# Designing a minibinder against an Spx/MgsR family protein

The target is an Spx/MgsR family RNA polymerase-binding regulatory protein from a Gammaproteobacteria bacterium.

Target sequence: MLKVFGIPNCDQVKKSQKWLKDRGIEFEFHDYKKQNITKKQLGEWCKEIKWEILLNKRSRTWKEISGKELSEKDKSNFTQAKAITLMQQNPTLIKRPVIQNGKTITVGFDDKIFCQNYK

Starting binder: PPFLTDDELYERSKEAVREIGKLLGDKELAEDLVMDIEDEVLEEPEKGREIFEKYLKEMLSKL

Computed backbone of the complex, before any changes:
């Protein structure tokens, strides 16, 4: 069963759901804000894609955390485990949507990537 | 400007950011800021006008 993770009021999540529905592809939806994404789930995604792909470093939340709350040691020694912890605590740091079909993980909406992975 | 409900303001703010992104030739920047709008409105829905004005001003400053 294909799973779509994100926030329902996000335009890219809506585009992804419409793309799947238009093609008769069934999916389950997981709302980050209503059902916490676990460290275990984030860890499973990071087995298939780099944590740098999941983490939204362009977000205002990231800029505030990295500029004000990370020590110099934390910045120089920033790891996957620290990224997973921050994303679990701050779901808006996770790019959206994340779409999972077995071992296939994609991030964001892209028609060409979707055609290649979810036909 | 015309009177808008909070839902209309939310959708209009995202549309405005995307239109300015087209003018700048930077759709990726526009989508990043739309996501920031979505995040902030989710956390503080009562501040929709303040959030809209902040992001609109930021995008217009790039023209």
């Amino acid at each position: 069963m294909l799973k779509v993770f994100g926030i329902p009021n996000c335009d890219q999540v809506k585009k992804s759901q419409k793309w799947l529905k238009d093609r008769g592809i069934e999916f389950e939806f997981h709302d980050y804000k209503k059902q916490n994404i676990t460290k275990k789930q984030l860890g499973e995604w990071c087995k298939e894609i780099k944590w740098e792909i999941l983490l939204n470093k362009r977000s205002r939340t990231w800029k505030e955390i990295s500029g004000k709350e990370l020590s110099e040691k934390d910045k120089s020694n920033f790891t996957q485990a620290k990224a997973i912890t921050l994303m679990q605590q701050n779901p808006t740091l996770i790019k959206r949507p994340v779409i999972q079909n077995g071992k296939t993980i994609t991030v964001g909406f892209d028609d060409k990537i979707f055609c290649q992975n979810y036909k | 400007p015309p009177f808008l409900t909070d839902d209309e303001l939310y959708e209009r703010s995202k549309e405005a950011v995307r239109e300015i992104g087209k003018l700048l030739g930077d759709k990726e920047l526009a989508e990043d800021l739309v996501m920031d709008i979505e995040d902030e409105v989710l956390e503080e829905p009562e501040k929709g006008r303040e959030i809209f004005e902040k992001y609109l001003k930021e995008m217009l400053s790039k023209l």

All structures and outcomes here are computed predictions, and none has been tested by experiment.

## 1. K14M+E38R

Problem: The binder's Lys14, on helix 1, forms a salt bridge with target Asp11. Its Glu38, on helix 2, touches target Cys10, pairs with Arg96 and hydrogen-bonds to the Asp11 backbone despite their like charges. How does K14M+E38R compare with the starting design, our first reference?

Solution: Predicted affinity decreases, and the binder cannot be placed reliably. Both edits remove a salt-bridging charge, and the new arginine may repel target Arg96, so either could be responsible.

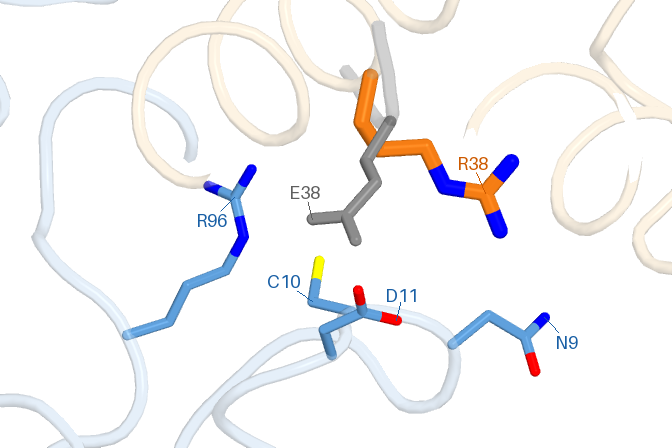
E38R beside target Asn9, Cys10, Asp11 and Arg96, with the old side chain gray, the new one orange and target residues blue. Dashes in these pictures mark polar contacts in a single prediction; the text follows the consensus of the predictions, so the two can differ.

## 2. M35Q+L60K

Problem: Binder Met35, on helix 2, rests against target Gln12 and Arg96, and its backbone hydrogen-bonds to the latter. Binder Leu60, on helix 3, has no lasting contact. What does M35Q+L60K do?

Solution: The design scores level with the reference, and neither edit is kept. The glutamine lies against target Arg58 instead, perhaps an even trade.

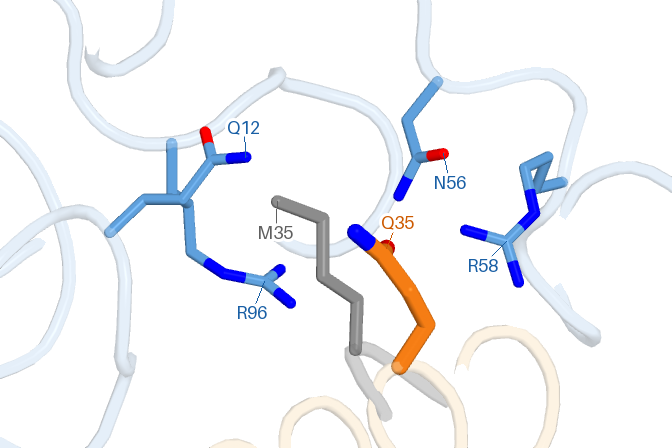
M35Q with target Gln12, Asn56, Arg58 and Arg96.

## 3. Y10Q

Problem: On helix 1, binder Tyr10 hydrogen-bonds to the backbone of target Asn9. What follows from Y10Q?

Solution: Predicted affinity is about the same, so the reference stands. Glutamine only grazes Asn9, and binder Met35 loses contact with target Gln12. Neither interaction seems essential.

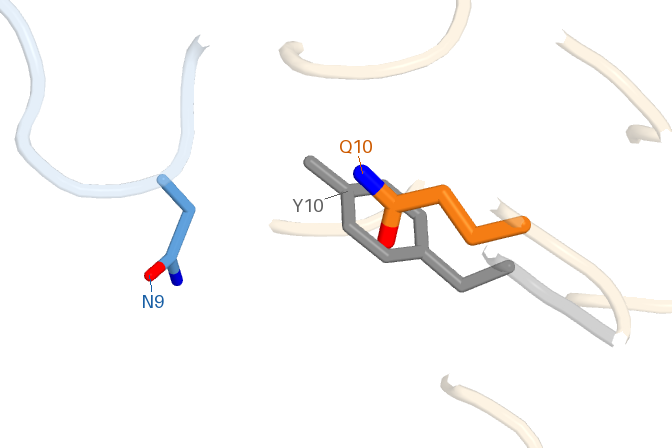
Y10Q beside target Asn9.

## 4. D32W+V34M

Problem: On helix 2, binder Asp32 lies against target Arg58 in a salt bridge, while binder Val34 just brushes target Asp11. Where does D32W+V34M land?

Solution: It scores below the reference, with no dependable model of the complex. Replacing an acid beside arginine with a bulky neutral ring is a plausible cause, though the methionine may contribute.

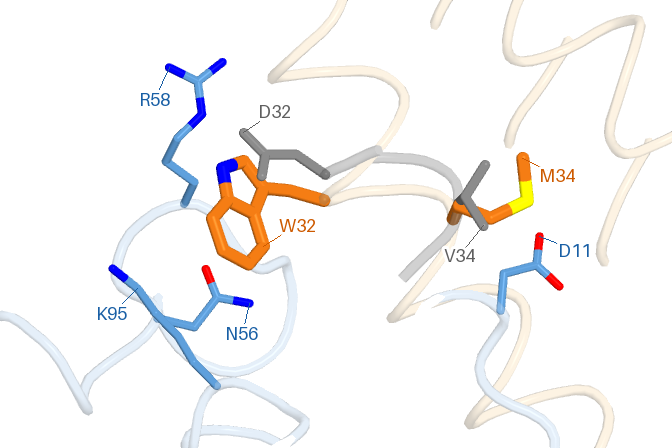
D32W+V34M with target Asp11, Asn56, Arg58 and Lys95.

## 5. M35Q+L42Q

Problem: Binder Met35 touches target Gln12 and Arg96, and farther along helix 2, Leu42 rests against target Ile7 and Lys33. What happens with M35Q+L42Q?

Solution: Predicted affinity increases, and this becomes the reference. Binder Gln35 keeps the Arg96 contacts and adds hydrogen bonds to the target backbone at Thr92, Ile94 and Arg96, while binder Gln42 makes only faint contact. Binder Glu28 now pairs with target Lys95, and binder Leu29 and Glu31 meet target Arg58 and Gln12, respectively.

An amide both donates and accepts hydrogen bonds, which suits exposed backbone. Yet M35Q brings no gain in design 2, so the benefit may depend on L42Q.

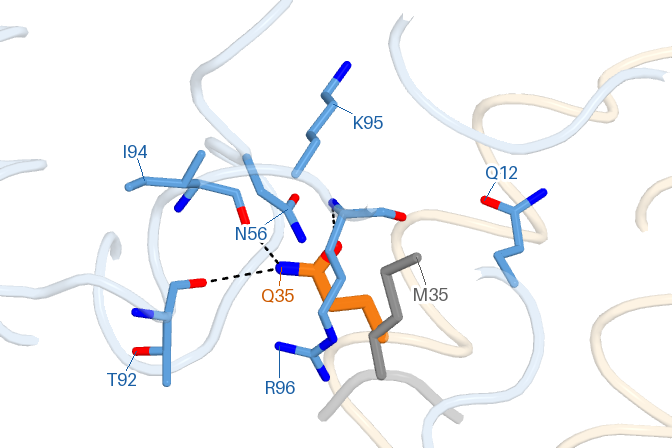
M35Q among target Gln12, Asn56, Thr92, Ile94, Lys95 and Arg96.

## 6. P1N+E19I

Problem: Neither Pro1, at the binder's N-terminus, nor Glu19, on its first helix, contacts the target consistently. What would you expect of P1N+E19I?

Solution: The design scores above the reference and replaces it. Neither new residue engages the target, so the contacts do not explain the gain.

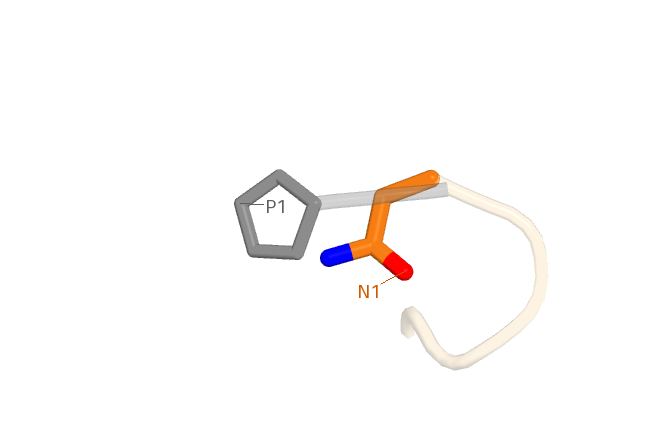
P1N, with no target residue near enough to draw.

## 7. S61K

Problem: Binder Ser61, on helix 3, has no regular partner on the target. How does S61K fare?

Solution: Predicted affinity holds steady, and the edit is dropped. Lysine finds no partner either, which probably leaves its charge with little effect.

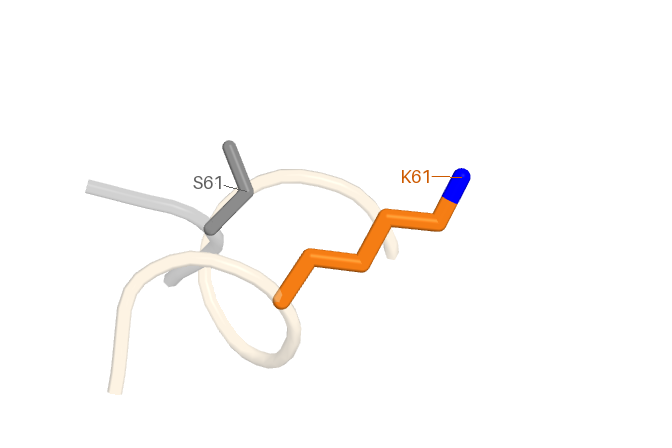
S61K, with no target residue in drawing range.

## 8. L33F+Q35M

Problem: On helix 2, binder Leu33 leans on target Arg58, and binder Gln35 bonds to the target backbone at Thr92, Ile94 and Arg96. What comes of L33F+Q35M?

Solution: This design scores below the reference. Phenylalanine loses touch with Arg58. Methionine stays against Arg96, but its side chain cannot replace the amide's hydrogen bonds. The bridge from binder Glu28 to target Lys95 also goes. These losses apparently outweigh new bonds elsewhere, and either edit may be at fault.

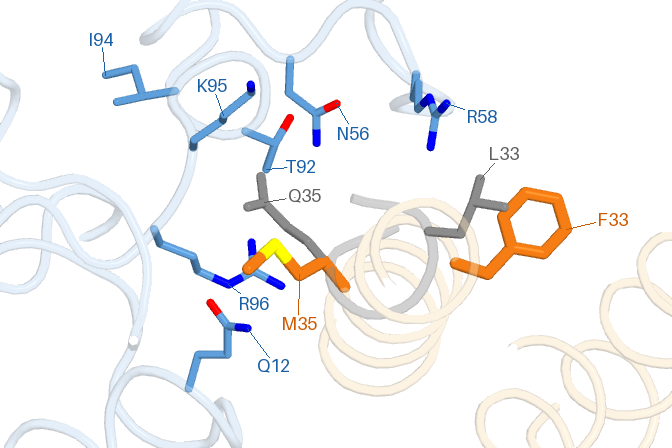
L33F+Q35M with target residues including Arg58, Thr92, Ile94 and Arg96.

## 9. D36I

Problem: Binder Asp36, on helix 2, nestles against target Ser59 and Arg60 and hydrogen-bonds to the Arg60 backbone. What is the effect of D36I?

Solution: Predicted affinity decreases sharply. Isoleucine only skims target Arg58, the binder shifts, and its Glu28 parts from target Lys95. A branched hydrocarbon cannot accept a hydrogen bond, suggesting that the small polar aspartate helps position the helix.

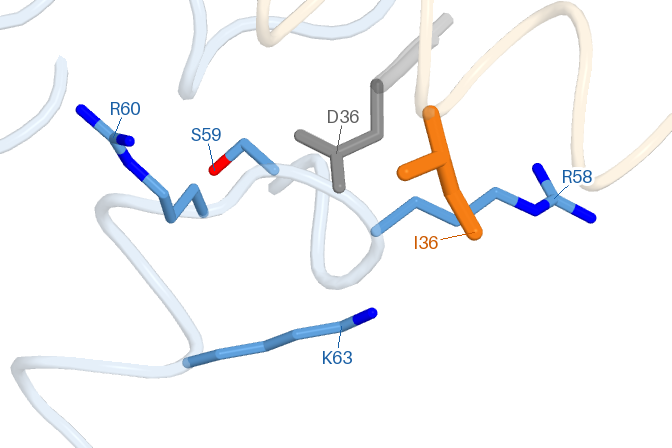
D36I with target Arg58, Ser59, Arg60 and Lys63.

## 10. L33Y+D39P

Problem: Binder Leu33 touches target Arg58. On the same helix, Asp39 touches target Thr92 and forms a salt bridge with Arg96. How does L33Y+D39P compare?

Solution: It scores far above the reference, and both edits are carried forward. Tyrosine stays against Arg58, while proline fits against target Ile7, Thr92 and Arg96. Binder Asp26 gains a bridge to Arg58, and binder Glu31 and Gln42 hydrogen-bond to target Gln12 and the Pro8 backbone, respectively. Binder Gln35 gives up its bonds to target Thr92 and Ile94.

Proline often disrupts helices, but its compact ring may suit this partly nonpolar patch. Its contribution cannot be separated from the tyrosine's.

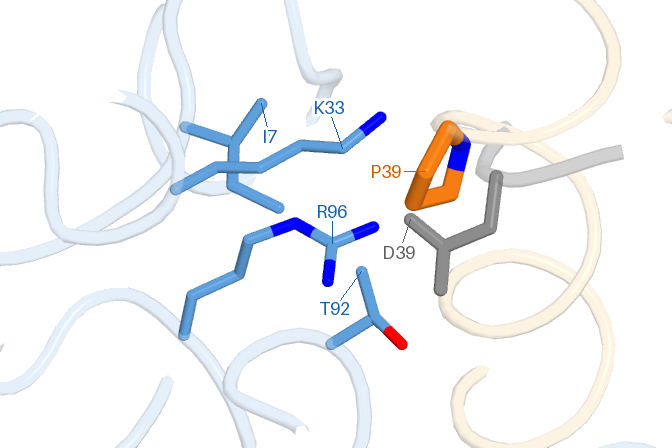
D39P with target Ile7, Lys33, Thr92 and Arg96.

## 11. R18E+Q35R

Problem: Binder Arg18, on helix 1, pairs with target Asp11, while binder Gln35 bonds to the backbone of target Arg96. What does R18E+Q35R bring?

Solution: Predicted affinity decreases steeply, and no trustworthy bound arrangement emerges. Repulsion is a likely reason at either site, since glutamate would face Asp11 and arginine would approach target Lys95 and Arg96.

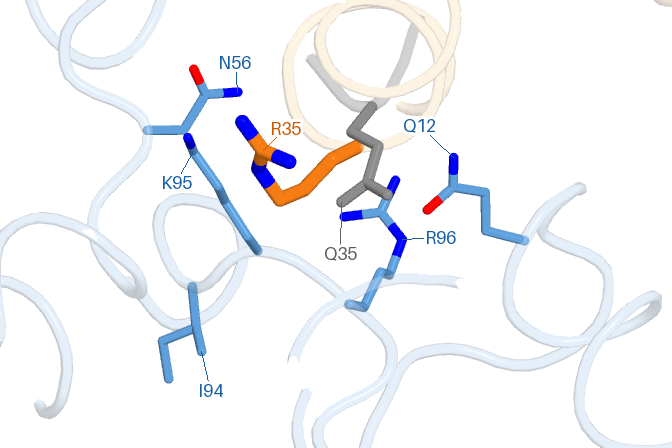
Q35R overlaid on the reference pose, with target Gln12, Asn56, Ile94, Lys95 and Arg96.

## 12. D32N+Q35H

Problem: Binder Asp32 now contacts target Asn56 and bridges Arg58 and Lys95, and binder Gln35 lies along target Arg96. What about D32N+Q35H?

Solution: The pair scores far below the reference. Asparagine touches Arg58 but forms neither salt bridge. Histidine still hydrogen-bonds to Arg96, though no longer to its backbone, and binder Asp26 and Leu29 let go of Arg58. Losing charge beside this basic patch probably hurts, but the histidine may too.

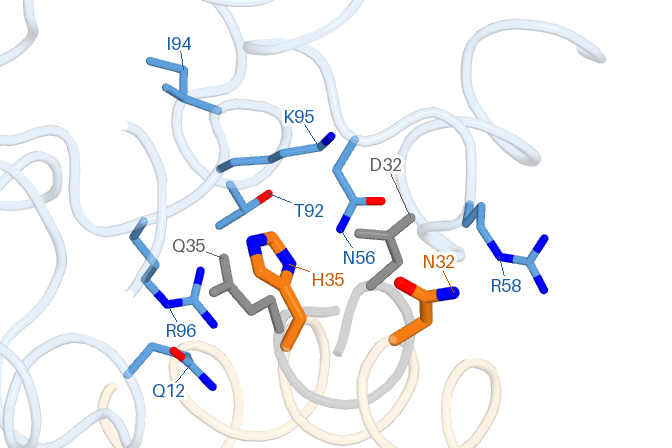
D32N+Q35H with target residues including Asn56, Arg58, Lys95 and Arg96.

## 13. D36H+E43M

Problem: Binder Asp36 touches target Ser59 and hydrogen-bonds to Thr61. Late in helix 2, binder Glu43 pairs with target Lys33. Where does D36H+E43M fall?

Solution: There is a large decrease in predicted affinity. Histidine bonds to target Asn56 in place of Thr61, and methionine rests against target Lys33 and Thr92 without a charge. Binder Asp26 and Leu29 again lose target Arg58. The new contacts seem poor substitutes for those of the two acids.

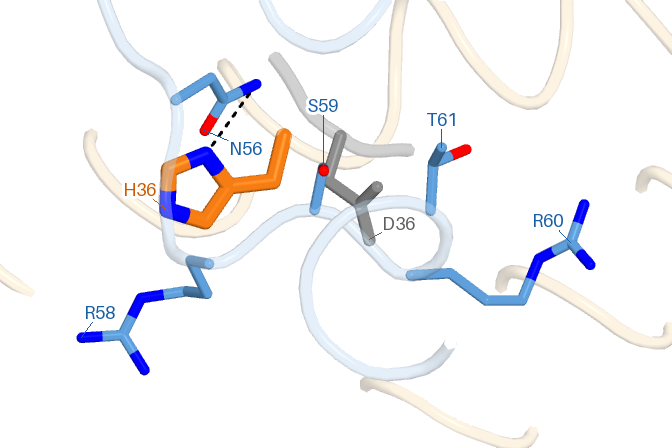
D36H with target Asn56, Arg58, Ser59, Arg60 and Thr61.

## 14. Q35D+E40Y

Problem: Binder Gln35 bonds to the backbone of target Arg96, whereas Glu40, on the same binder helix, has no stable contact. What results from Q35D+E40Y?

Solution: The design scores far below the reference. Tyrosine lies against target Arg60 and hydrogen-bonds to it, but aspartate loses the bond to the Arg96 backbone. Being shorter and unable to donate a hydrogen bond, aspartate is the likelier culprit, though it is not tested alone.

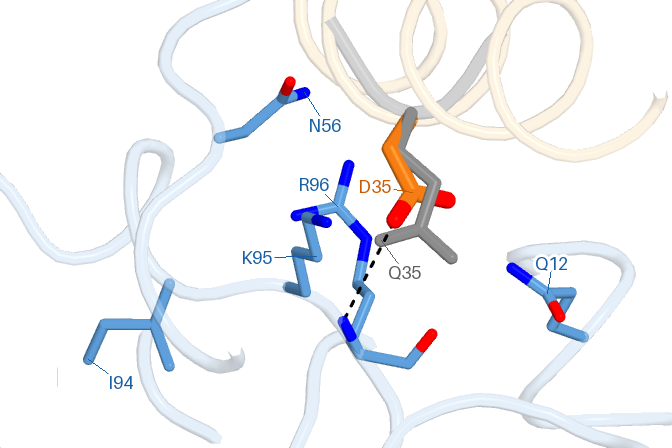
Q35D with target Gln12, Asn56, Ile94, Lys95 and Arg96.

## 15. E38D+P45D

Problem: Binder Glu38 spans target Cys10, the Asp11 backbone and Arg96. Binder Pro45, on helix 3, makes no persistent contact. How does E38D+P45D do?

Solution: Predicted affinity decreases greatly. Binder Asp38 keeps Cys10 and the Arg96 salt bridge but loses the backbone bond. The binder shifts, and its Gln42 releases target Pro8. Glutamate's extra reach may matter, although replacing the proline could also alter the fold.

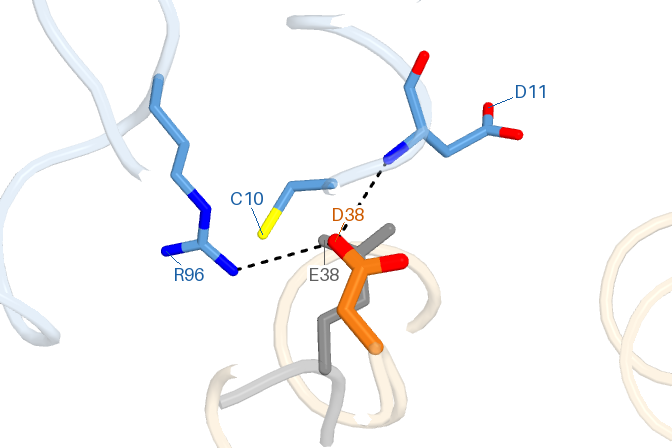
E38D with target Cys10, Asp11 and Arg96.

## 16. K14R+Q42E

Problem: Binder Lys14 forms a salt bridge with target Asp11, and binder Gln42 bonds to the backbone of target Pro8. What do you predict for K14R+Q42E?

Solution: It scores below the reference. Arginine touches Asp11 without forming the bridge, and glutamate merely brushes target Asn9. Proline's backbone offers only an acceptor, which a carboxylate cannot use. Either lost interaction could explain the result.

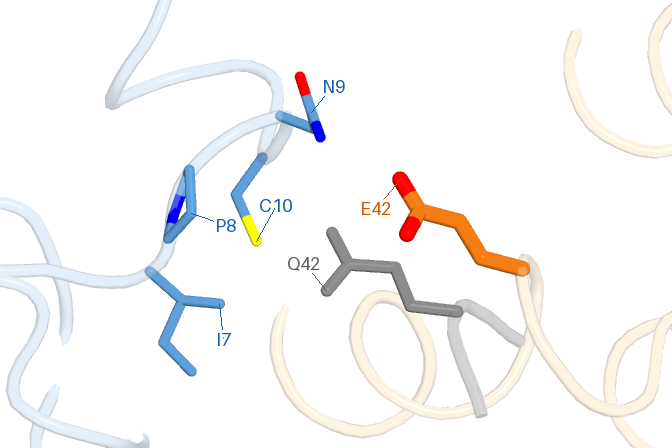
Q42E with target Ile7, Pro8, Asn9 and Cys10.

## 17. E43D

Problem: Binder Glu43 forms a salt bridge with target Lys33. What happens when E43D shortens the side chain?

Solution: The two designs score about alike, and Glu43 stays. Aspartate preserves the bridge, perhaps because the flexible lysine accommodates either length.

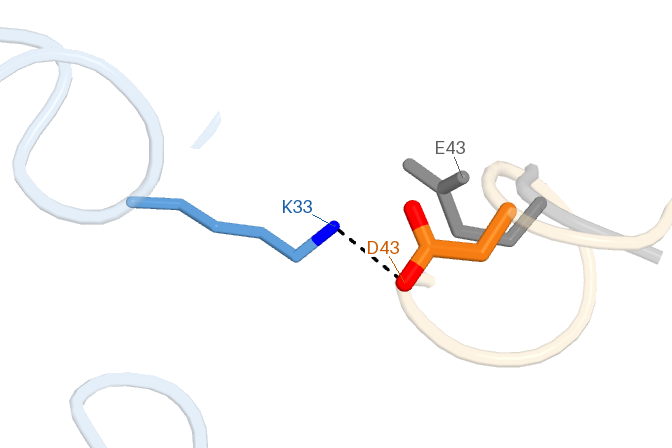
E43D beside target Lys33.

## 18. I51D

Problem: On helix 3, binder Ile51 sits against target Arg60. What does I51D change?

Solution: Predicted affinity increases, giving a new reference. Aspartate makes only glancing contact with Arg60, so direct contacts do not readily explain the gain. Longer-range attraction to the arginine is one possibility.

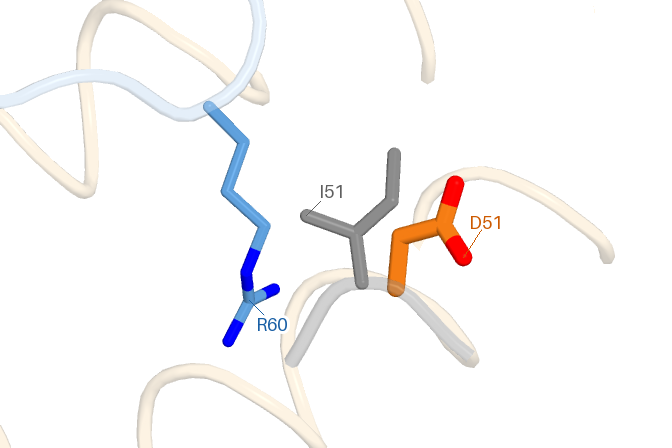
I51D beside target Arg60.

## 19. E43K

Problem: Binder Glu43 still pairs with target Lys33. How does E43K compare?

Solution: It scores far below the reference, and the binder's placement becomes uncertain. The edit probably turns attraction into repulsion. Together with E43D, this suggests that charge matters more than length here.

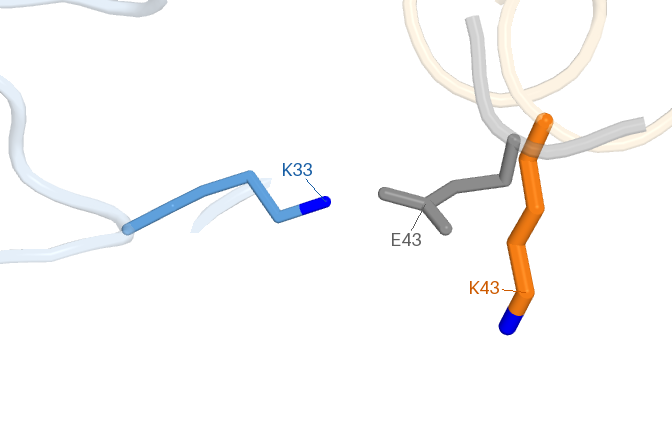
E43K overlaid on the reference pose, beside target Lys33.

## What the predictions favor

The best overall is design 18, which scores far above the start and carries P1N+E19I+L33Y+M35Q+D39P+L42Q+I51D.

Final binder: NPFLTDDELYERSKEAVRIIGKLLGDKELAEDYVQDIEPEVQEEPEKGREDFEKYLKEMLSKL

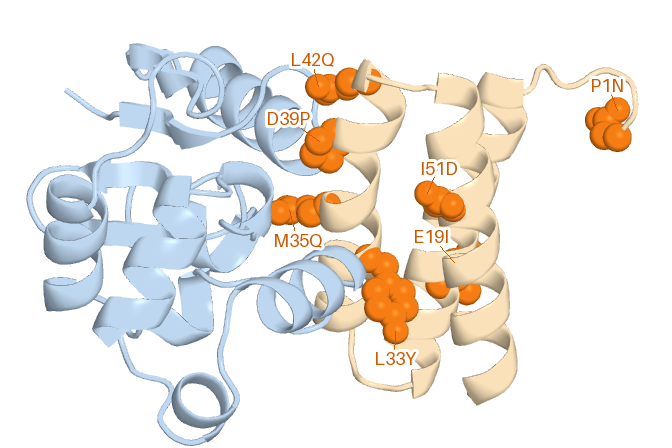
The final complex, with the target pale blue, the binder pale orange and side chains changed from the start as orange spheres.

Binder helix 2 carries most of the modelled interface, and the predictions favor acids facing the target's basic residues. Binder Asp26 and Asp32 pair with target Arg58, Asp32 also with target Lys95, Glu38 with target Arg96, and Glu43 with target Lys33. On the flanks, binder Lys14 and Arg18 meet target Asp11, while binder Lys54, Tyr55 and Glu58 engage target Arg60, with aspartate preferred to isoleucine at nearby binder position 51.

Exposed target backbone appears to want polar side chains of suitable reach: aspartate at binder position 36, glutamate at 38, and glutamine at 35 and 42. A compact proline at 39, together with tyrosine at 33, is favored even at the cost of a salt bridge.

The clearest things to avoid, each shown by a single edit, are isoleucine at binder position 36 and lysine at 43. Paired edits argue more tentatively against removing the charge at 32, reversing it at 18 or 38, shortening Glu38, or replacing either glutamine.